Q: The target is a restriction endonuclease from Mycobacteriaceae: MMRESAADRRFWRLGAALAGVAGVLTLVATHRNMLWAGLIADAVLFAAWAGLPYWVEARRAARYVRSGLRDIDAMTGDDFESYVAAKLRGAGYRVAMTRATGDFGVDLIARKGKERLAVQCKRHGRRVGAAAVQQVVAGSLLHGCTSTMVVSNQEFTPAAVQLAHVHACELVGRDRLPSWARR

The starting minibinder is: SEIERLEEEQDEKALEYIKLLKELEKAGGSDKAEIIKKMREVAKVFNKLLKELEKAEREDAAQ

Structure prediction before any mutation:
Amino acid sequence: MMRESAADRRFWRLGAALAGVAGVLTLVATHRNMLWAGLIADAVLFAAWAGLPYWVEARRAARYVRSGLRDIDAMTGDDFESYVAAKLRGAGYRVAMTRATGDFGVDLIARKGKERLAVQCKRHGRRVGAAAVQQVVAGSLLHGCTSTMVVSNQEFTPAAVQLAHVHACELVGRDRLPSWARR
Amino acid sequence: SEIERLEEEQDEKALEYIKLLKELEKAGGSDKAEIIKKMREVAKVFNKLLKELEKAEREDAAQ
């Protein structure tokens, strides 16, 4: 789509047209107190024009974030695991996916330096409970991991949050997931 | 659903375990043994529910 140059030209032409109209209105109002009204109108139009690209950008960014979460929600469990693996690889981790379903609650093992991170991925239809935290903690012992994490497209229950705190397990939920990029 | 019920029961047991852990930190000598015994019983129930949940999830995925 080749709209960038055309959209920029339309934006510039609108600004120039508004400036031209404002200039003409000011000239017409030269011999009465209408000069002040013209100057105020010019200032208002300029402020609106200057603010418009920021407002448009903010609206576009909000739509993009909503669309990204919808794409995550539509993933299969396997696709979600691959998504999480890709995020961790982008952060510099070497990621191995466990081969067996139910490999004691660990879907991924991520290594970076001395850290060996056990990750459980939960693509879920409702909030993720304490079960997921206990599963990854137990599985991490079998894999000799130094740290644990649960990643989900959903929020976590209060019980999951409290249990994760007890075990020092990191939780990455719905609110953090779209912008989650670093460890 | 059965999965939702099991998840809720597991959350309840997790909170009970955490409450007992906090009591253990405050307890003196001989009271610790009783608290540890209660914690083991709660953990047994939690682990039983976890196995039931895993079975229910496998059965749901097969449909």
């Amino acid at each position: 789509m080749m709209r960038e140059s055309a959209a920029d030209r339309r934006f510039w032409r609108l600004g120039a047209a508004l400036a031209g109209v404002a200039g003409v209105l000011t000239l017409v109002a030269t011999h009465r107190n209408m000069l002040w009204a013209g100057l105020i109108a010019d200032a208002v139009l300029f402020a609106a024009w200057a603010g418009l690209p920021y407002w448009v950008e903010a609206r576009r960014a909000a739509r993009y974030v909503r669309s990204g979460l919808r794409d995550i929600d539509a993933m299969t469990g396997d696709d979600f695991e691959s998504y999480v693996a890709a995020k961790l690889r982008g952060a510099g981790y070497r990621v191995a996916m466990t081969r067996a379903t139910g490999d004691f609650g660990v879907d991924l093992i991520a290594r970076k330096g001395k850290e060996r991170l056990a990750v459980q991925c939960k693509r879920h239809g409702r909030r993720v409970g304490a079960a997921a935290v206990q599963q990854v903690v137990a599985g991490s012992l079998l894999h000799g991991c130094t740290s644990t994490m649960v990643v989900s497209n959903q929020e976590f229950t209060p019980a999951a949050v409290q249990l994760a705190h007890v075990h020092a397990c990191e939780l990455v939920g719905r609110d953090r997931l779209p912008s989650w990029a670093r460890r | 659903s059965e999965i939702e019920r099991l998840e809720e029961e597991q959350d309840e047991k997790a909170l009970e375990y955490i409450k007992l852990l906090k009591e253990l930190e405050k307890a003196g000598g001989s009271d610790k043994a009783e608290i540890i015994k209660k914690m083991r019983e709660v953990a047994k129930v939690f682990n039983k529910l976890l196995k039931e949940l895993e079975k229910a999830e496998r059965e749901d995925a097969a449909q």

A: All structures and binding outcomes here are computed predictions, not measurements.

Q: In the first trial, does methionine in place of the binder's Ala43 leave binding intact?

A: Yes, and it improves predicted binding. Ala43, in the second helix, has no steady target contact, while the longer methionine just reaches the target's Gln134, perhaps filling a little space. This variant becomes the parent, the design on which further mutations are made.

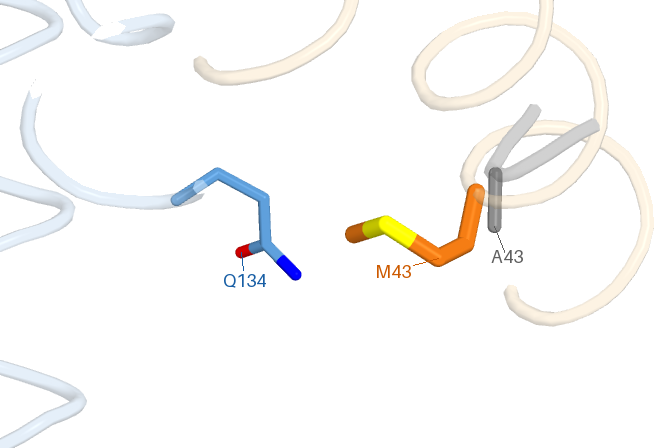
Methionine (orange) in place of Ala43 (gray), with the target's Gln134 (blue). The close-ups each come from a single predicted structure, whose polar contacts are dashed; the discussion ignores those that don't recur across predictions.

Q: If the parent acquires leucine in place of both Ala14 and Met43, and isoleucine in place of Phe46, which way does binding move?

A: Sharply downward, most likely, and no reliable bound arrangement emerges. In the parent, Ala14 grazes the target's Ala130, Ala159 and Leu163, while Phe46 rests against its Ala130 and Gln134. Crowding or lost aromatic packing could be responsible, but the three mutations are not separated here.

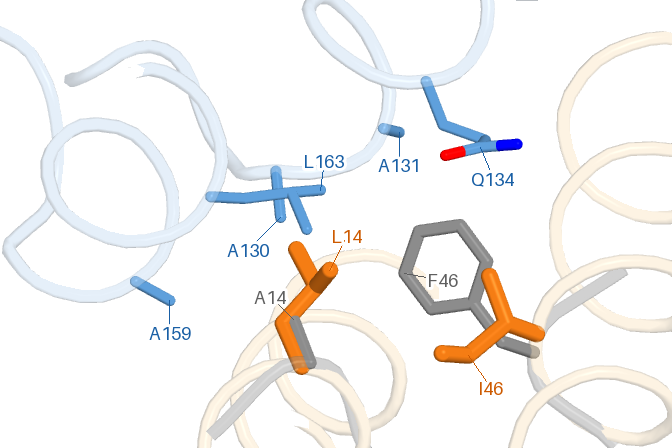
Leucine in place of Ala14 and isoleucine in place of Phe46, overlaid on the parent's pose beside target Ala130, Gln134 and Leu163.

Q: Does the variant with phenylalanine in place of Leu21 gain or lose affinity?

A: It loses predicted affinity. Leu21, in the first helix, makes hydrophobic contact with the target's Val166. The ring does not keep that contact, suggesting that it fits poorly in this parent.

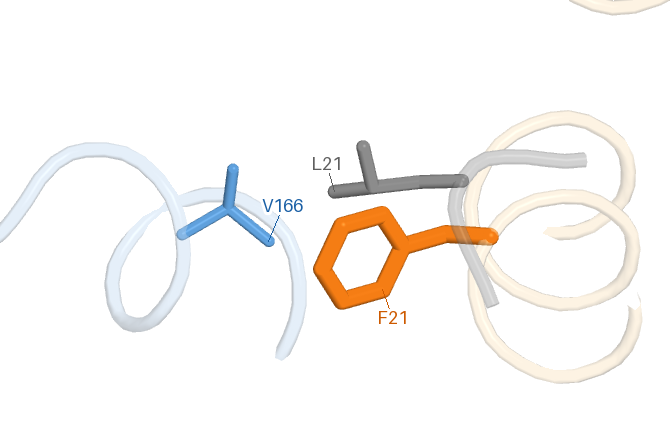
Phenylalanine in place of Leu21, with target Val166.

Q: With alanine in place of Ile18, does the binder hold on more tightly?

A: Seemingly not; its predicted grip loosens greatly. Ile18 lies against the target's Gln162 and Leu163, and the variant cannot be placed with confidence. A lone methyl group may leave that patch underfilled.

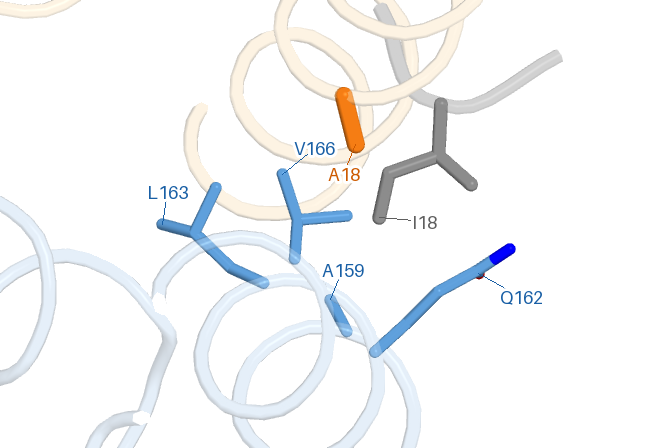
Alanine in place of Ile18, with target Gln162 and Leu163.

Q: Is binding intact with arginine in place of both Gln10 and Ile18, and serine in place of Ala14?

A: No, predicted binding is severely impaired, with no dependable pose. Gln10 skims the target's Ala131 in the parent, and the other two also face largely nonpolar surface. Burying charged or polar groups there is plausibly costly.

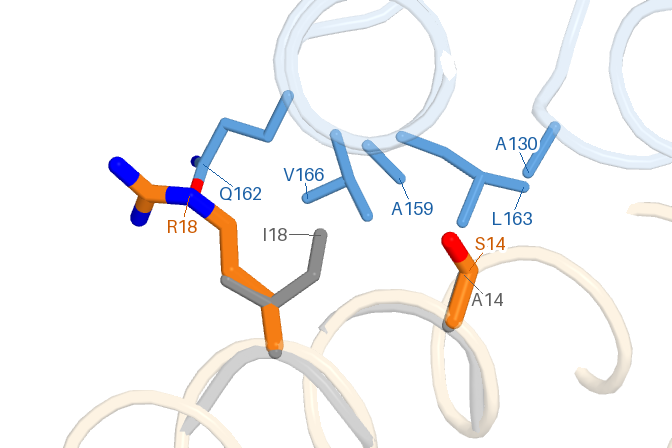
Arginine in place of Ile18 and serine in place of Ala14, overlaid on the parent's pose beside target Ala130, Gln162 and Leu163.

Q: Suppose the parent takes glutamine in place of Leu15, threonine in place of Phe46 and leucine in place of Glu54. Where does binding go?

A: Far downward, most likely. Gln15 still meets the target's Ala159, but Thr46 loses the ring's packing on target Ala130 and only brushes Gln134. Leu54 lies against the target's Gln135 but cannot form glutamate's hydrogen bond. Either loss could matter, and new packing of Gln10 against target Ala131 apparently does not compensate.

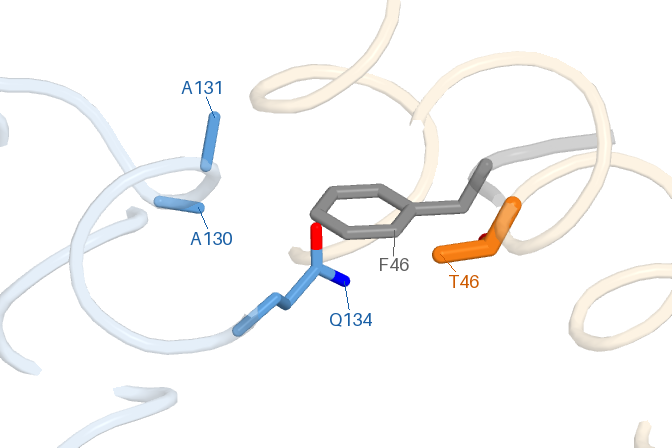
Threonine in place of Phe46, with target Ala130, Ala131 and Gln134.

Q: Does leucine in place of Ala14, on its own, gain or lose affinity?

A: It loses a great deal of predicted affinity, and no convincing complex forms. The space between the target's Ala130, Ala159 and Leu163 seems too tight for leucine. This alone could account for the second trial's result.

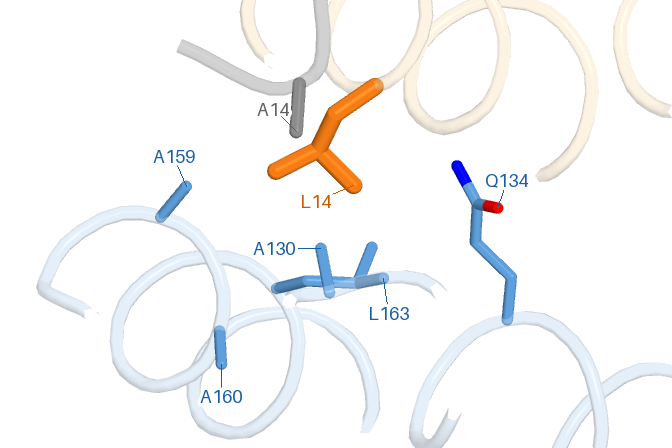
Leucine in place of Ala14, with target Ala130, Ala159 and Leu163.

Q: Is the hold tighter with glutamine in place of Glu7, arginine in place of Asn47 and phenylalanine in place of Leu50?

A: Seemingly not; the modelled grip is much looser and the pose uncertain. The parent's Glu7 forms a salt bridge with target Arg126, Asn47 grazes target Gln134, and Leu50 nestles against target Ala131, Gln134 and Gln135. Lost charge or added bulk could be to blame.

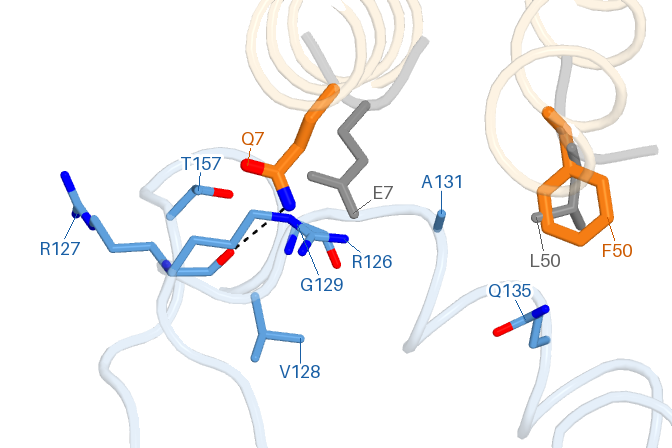
Phenylalanine in place of Leu50 and glutamine in place of Glu7, with target Arg126, Ala131 and Gln135.

Q: Do arginine in place of Lys37, serine in place of Met43 and glutamate in place of Asp60 leave binding intact?

A: No, they impair predicted binding. Positions 37 and 60 stay off the target, while Ser43 loses the light touch on target Gln134. The binder's Glu57 also loses a salt bridge to target Lys122. A benefit from reach at position 43 would fit the first trial, but is not isolated here.

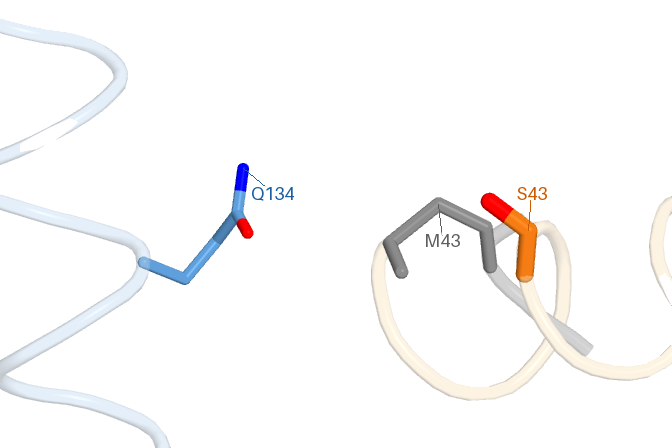
Serine in place of Met43, with target Gln134.

Q: If the parent acquires alanine in place of Ile18, phenylalanine in place of Leu21 and glutamate in place of Asp60, which way does binding move?

A: Upward, the predictions say, making this the new parent. Ala18 keeps contact with target Gln162, and Phe21 now rests on target Val166. The target's Leu163, vacated by Ile18, is taken up by the binder's Ala14 and Tyr17, while Leu15 extends to target Gln162. Glu60 makes no steady contact, and the Glu57 salt bridge disappears.

Ala18 and Phe21 each hurt alone, so the smaller residue may let the helix settle in a way that suits the ring. A contribution from Glu60 cannot be excluded.

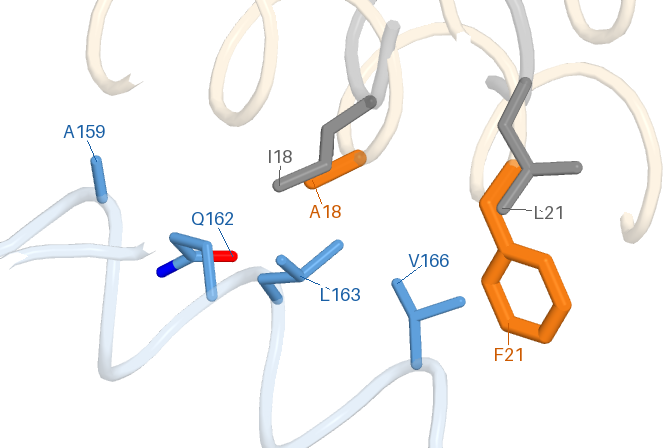
Alanine in place of Ile18 and phenylalanine in place of Leu21, with target Gln162, Leu163 and Val166.

Q: Does glutamate in place of Ser30 gain or lose affinity against this parent?

A: Neither; predicted affinity is about the same. Both side chains lack steady target contact, so the parent keeps serine.

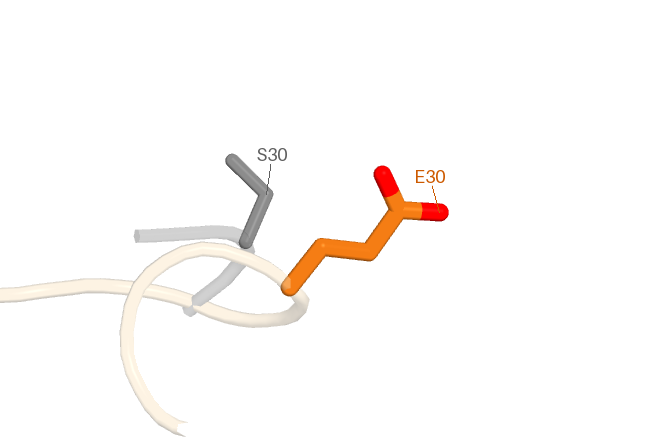
Glutamate in place of Ser30, with no target residue nearby.

Q: Does the binder hold more tightly with glutamine in place of Glu7, leucine in place of Met43 and lysine in place of Glu54?

A: Seemingly not; its computed grip loosens sharply. Gln7 trades the salt bridge with target Arg126 for a hydrogen bond to the target's Arg127 backbone and contact with its Gly129. Lys54 loses the hydrogen bond to target Gln135, merely skimming it and Phe104. Leu43 and Phe46 gain packing on target Gln134 and Ala131, respectively, but Ala14 and Tyr17 slip off target Leu163, and Tyr17 off Val166. The new contacts apparently cannot replace the old.

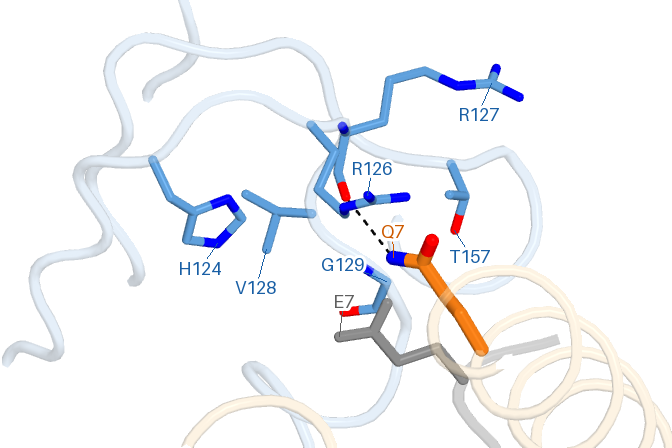
Glutamine in place of Glu7, with target Arg126, Arg127 and Gly129.

Q: Does leucine in place of Asn47 leave binding intact?

A: No, it greatly impairs predicted binding. Both residues only graze the target's Gln134, though the binder's Tyr17 loses its packing on target Val166. The local contacts do not explain so large a drop.

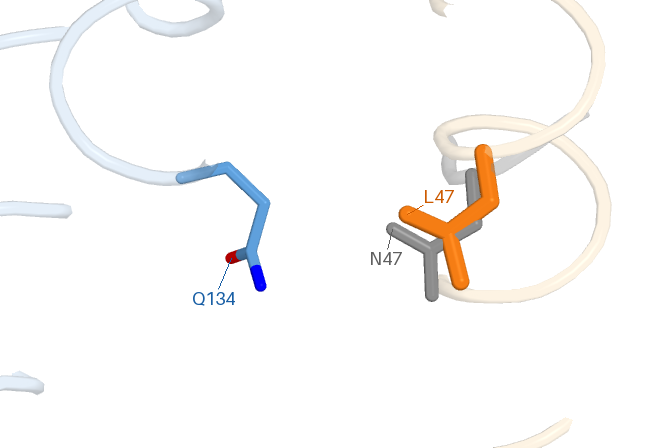
Leucine in place of Asn47, with target Gln134.

Q: With isoleucine in place of Val45, where would binding move?

A: Probably nowhere; the prediction stays flat. Neither of these similar hydrophobic residues engages the target, and valine stays.

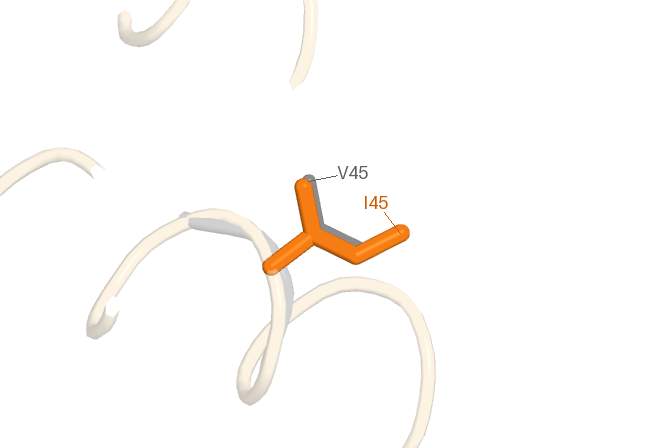
Isoleucine in place of Val45, with no target residue nearby.

Q: Is affinity gained or lost with valine in place of Ile3, isoleucine in place of Leu15 and lysine in place of Arg58?

A: Much is predicted to be lost. Position 3 still brushes target Arg126, and position 58 remains out of contact. Ile15 keeps target Ala159 but loses Gln162. Branching nearer the backbone may spoil that fit, although the other mutations could contribute.

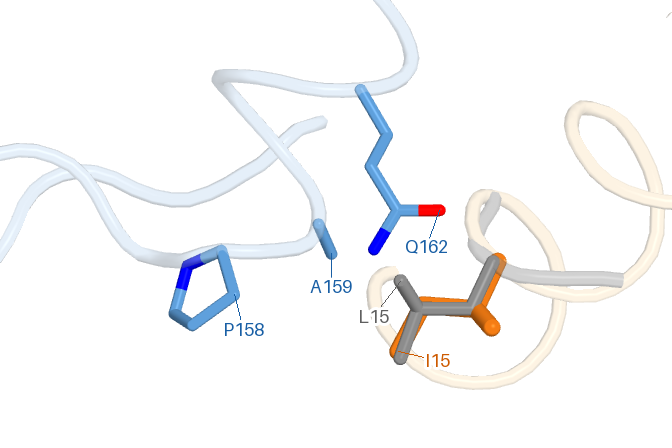
Isoleucine in place of Leu15, with target Pro158, Ala159 and Gln162.

Q: Does the variant with leucine in place of Gln10 hold on more tightly?

A: Seemingly yes; predicted binding improves, and it becomes the parent. Gln10 lightly touches the target's Ala131, whereas leucine brushes both its Ala130 and Ala131. A nonpolar side chain probably suits those methyl groups better than an amide does.

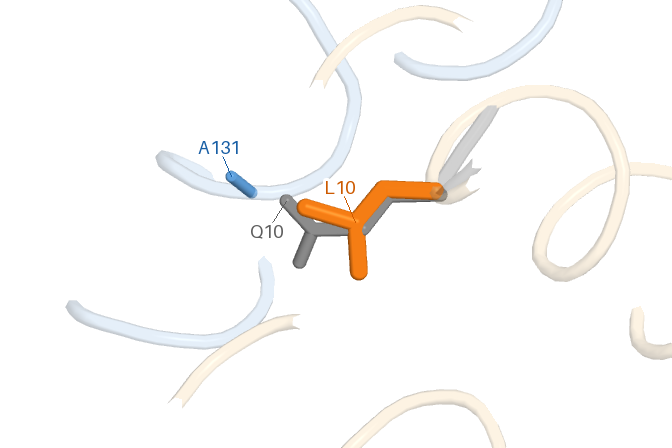
Leucine in place of Gln10, with target Ala131.

Q: Does alanine in place of Lys51 leave binding intact?

A: Yes, predicted binding is essentially untouched. Neither residue has a lasting target contact, and the mutation is not carried forward.

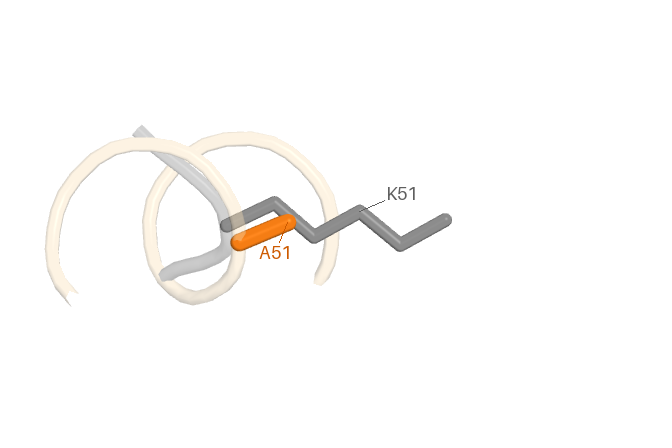
Alanine in place of Lys51, with no target residue nearby.

Q: Which design is best overall?

A: The one carrying Leu10, Ala18, Phe21, Met43 and Glu60. It is predicted to bind far better than the start, with a confidently modelled interface: SEIERLEEELDEKALEYAKLFKELEKAGGSDKAEIIKKMREVMKVFNKLLKELEKAEREEAAQ

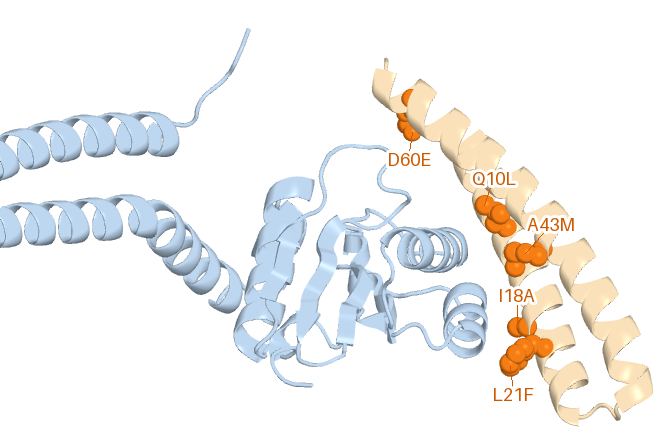
The final complex, with the target pale blue, the binder pale orange and side chains that differ from the start as orange spheres.

Q: What does this target want from a binder?

A: The predictions favor closely fitted nonpolar packing with polar anchors. On the binder's first helix, Glu7 pairs with target Arg126, and Asp11 hydrogen-bonds to the target's Thr157 and Ala130 backbone. Small Ala14 and Ala18, alongside Leu15 and aromatic Tyr17 and Phe21, cover the target's Ala159, Gln162, Leu163 and Val166. Leucine suits position 10.

On the second helix, Phe46 and Leu50 cover the target's Ala130, Ala131, Gln134 and Gln135, and Glu54 hydrogen-bonds to that last residue. Met43 and Asn47 are favored despite their light contacts.

The predictions discourage bulk at position 14 and leucine at 47, as well as combinations that replace Glu7, Leu15, Phe46 or Glu54. Single mutations away from the interface change little. Positions 18 and 21, a helical turn apart, are best chosen together, since mutations disfavored separately can belong to a favored combination.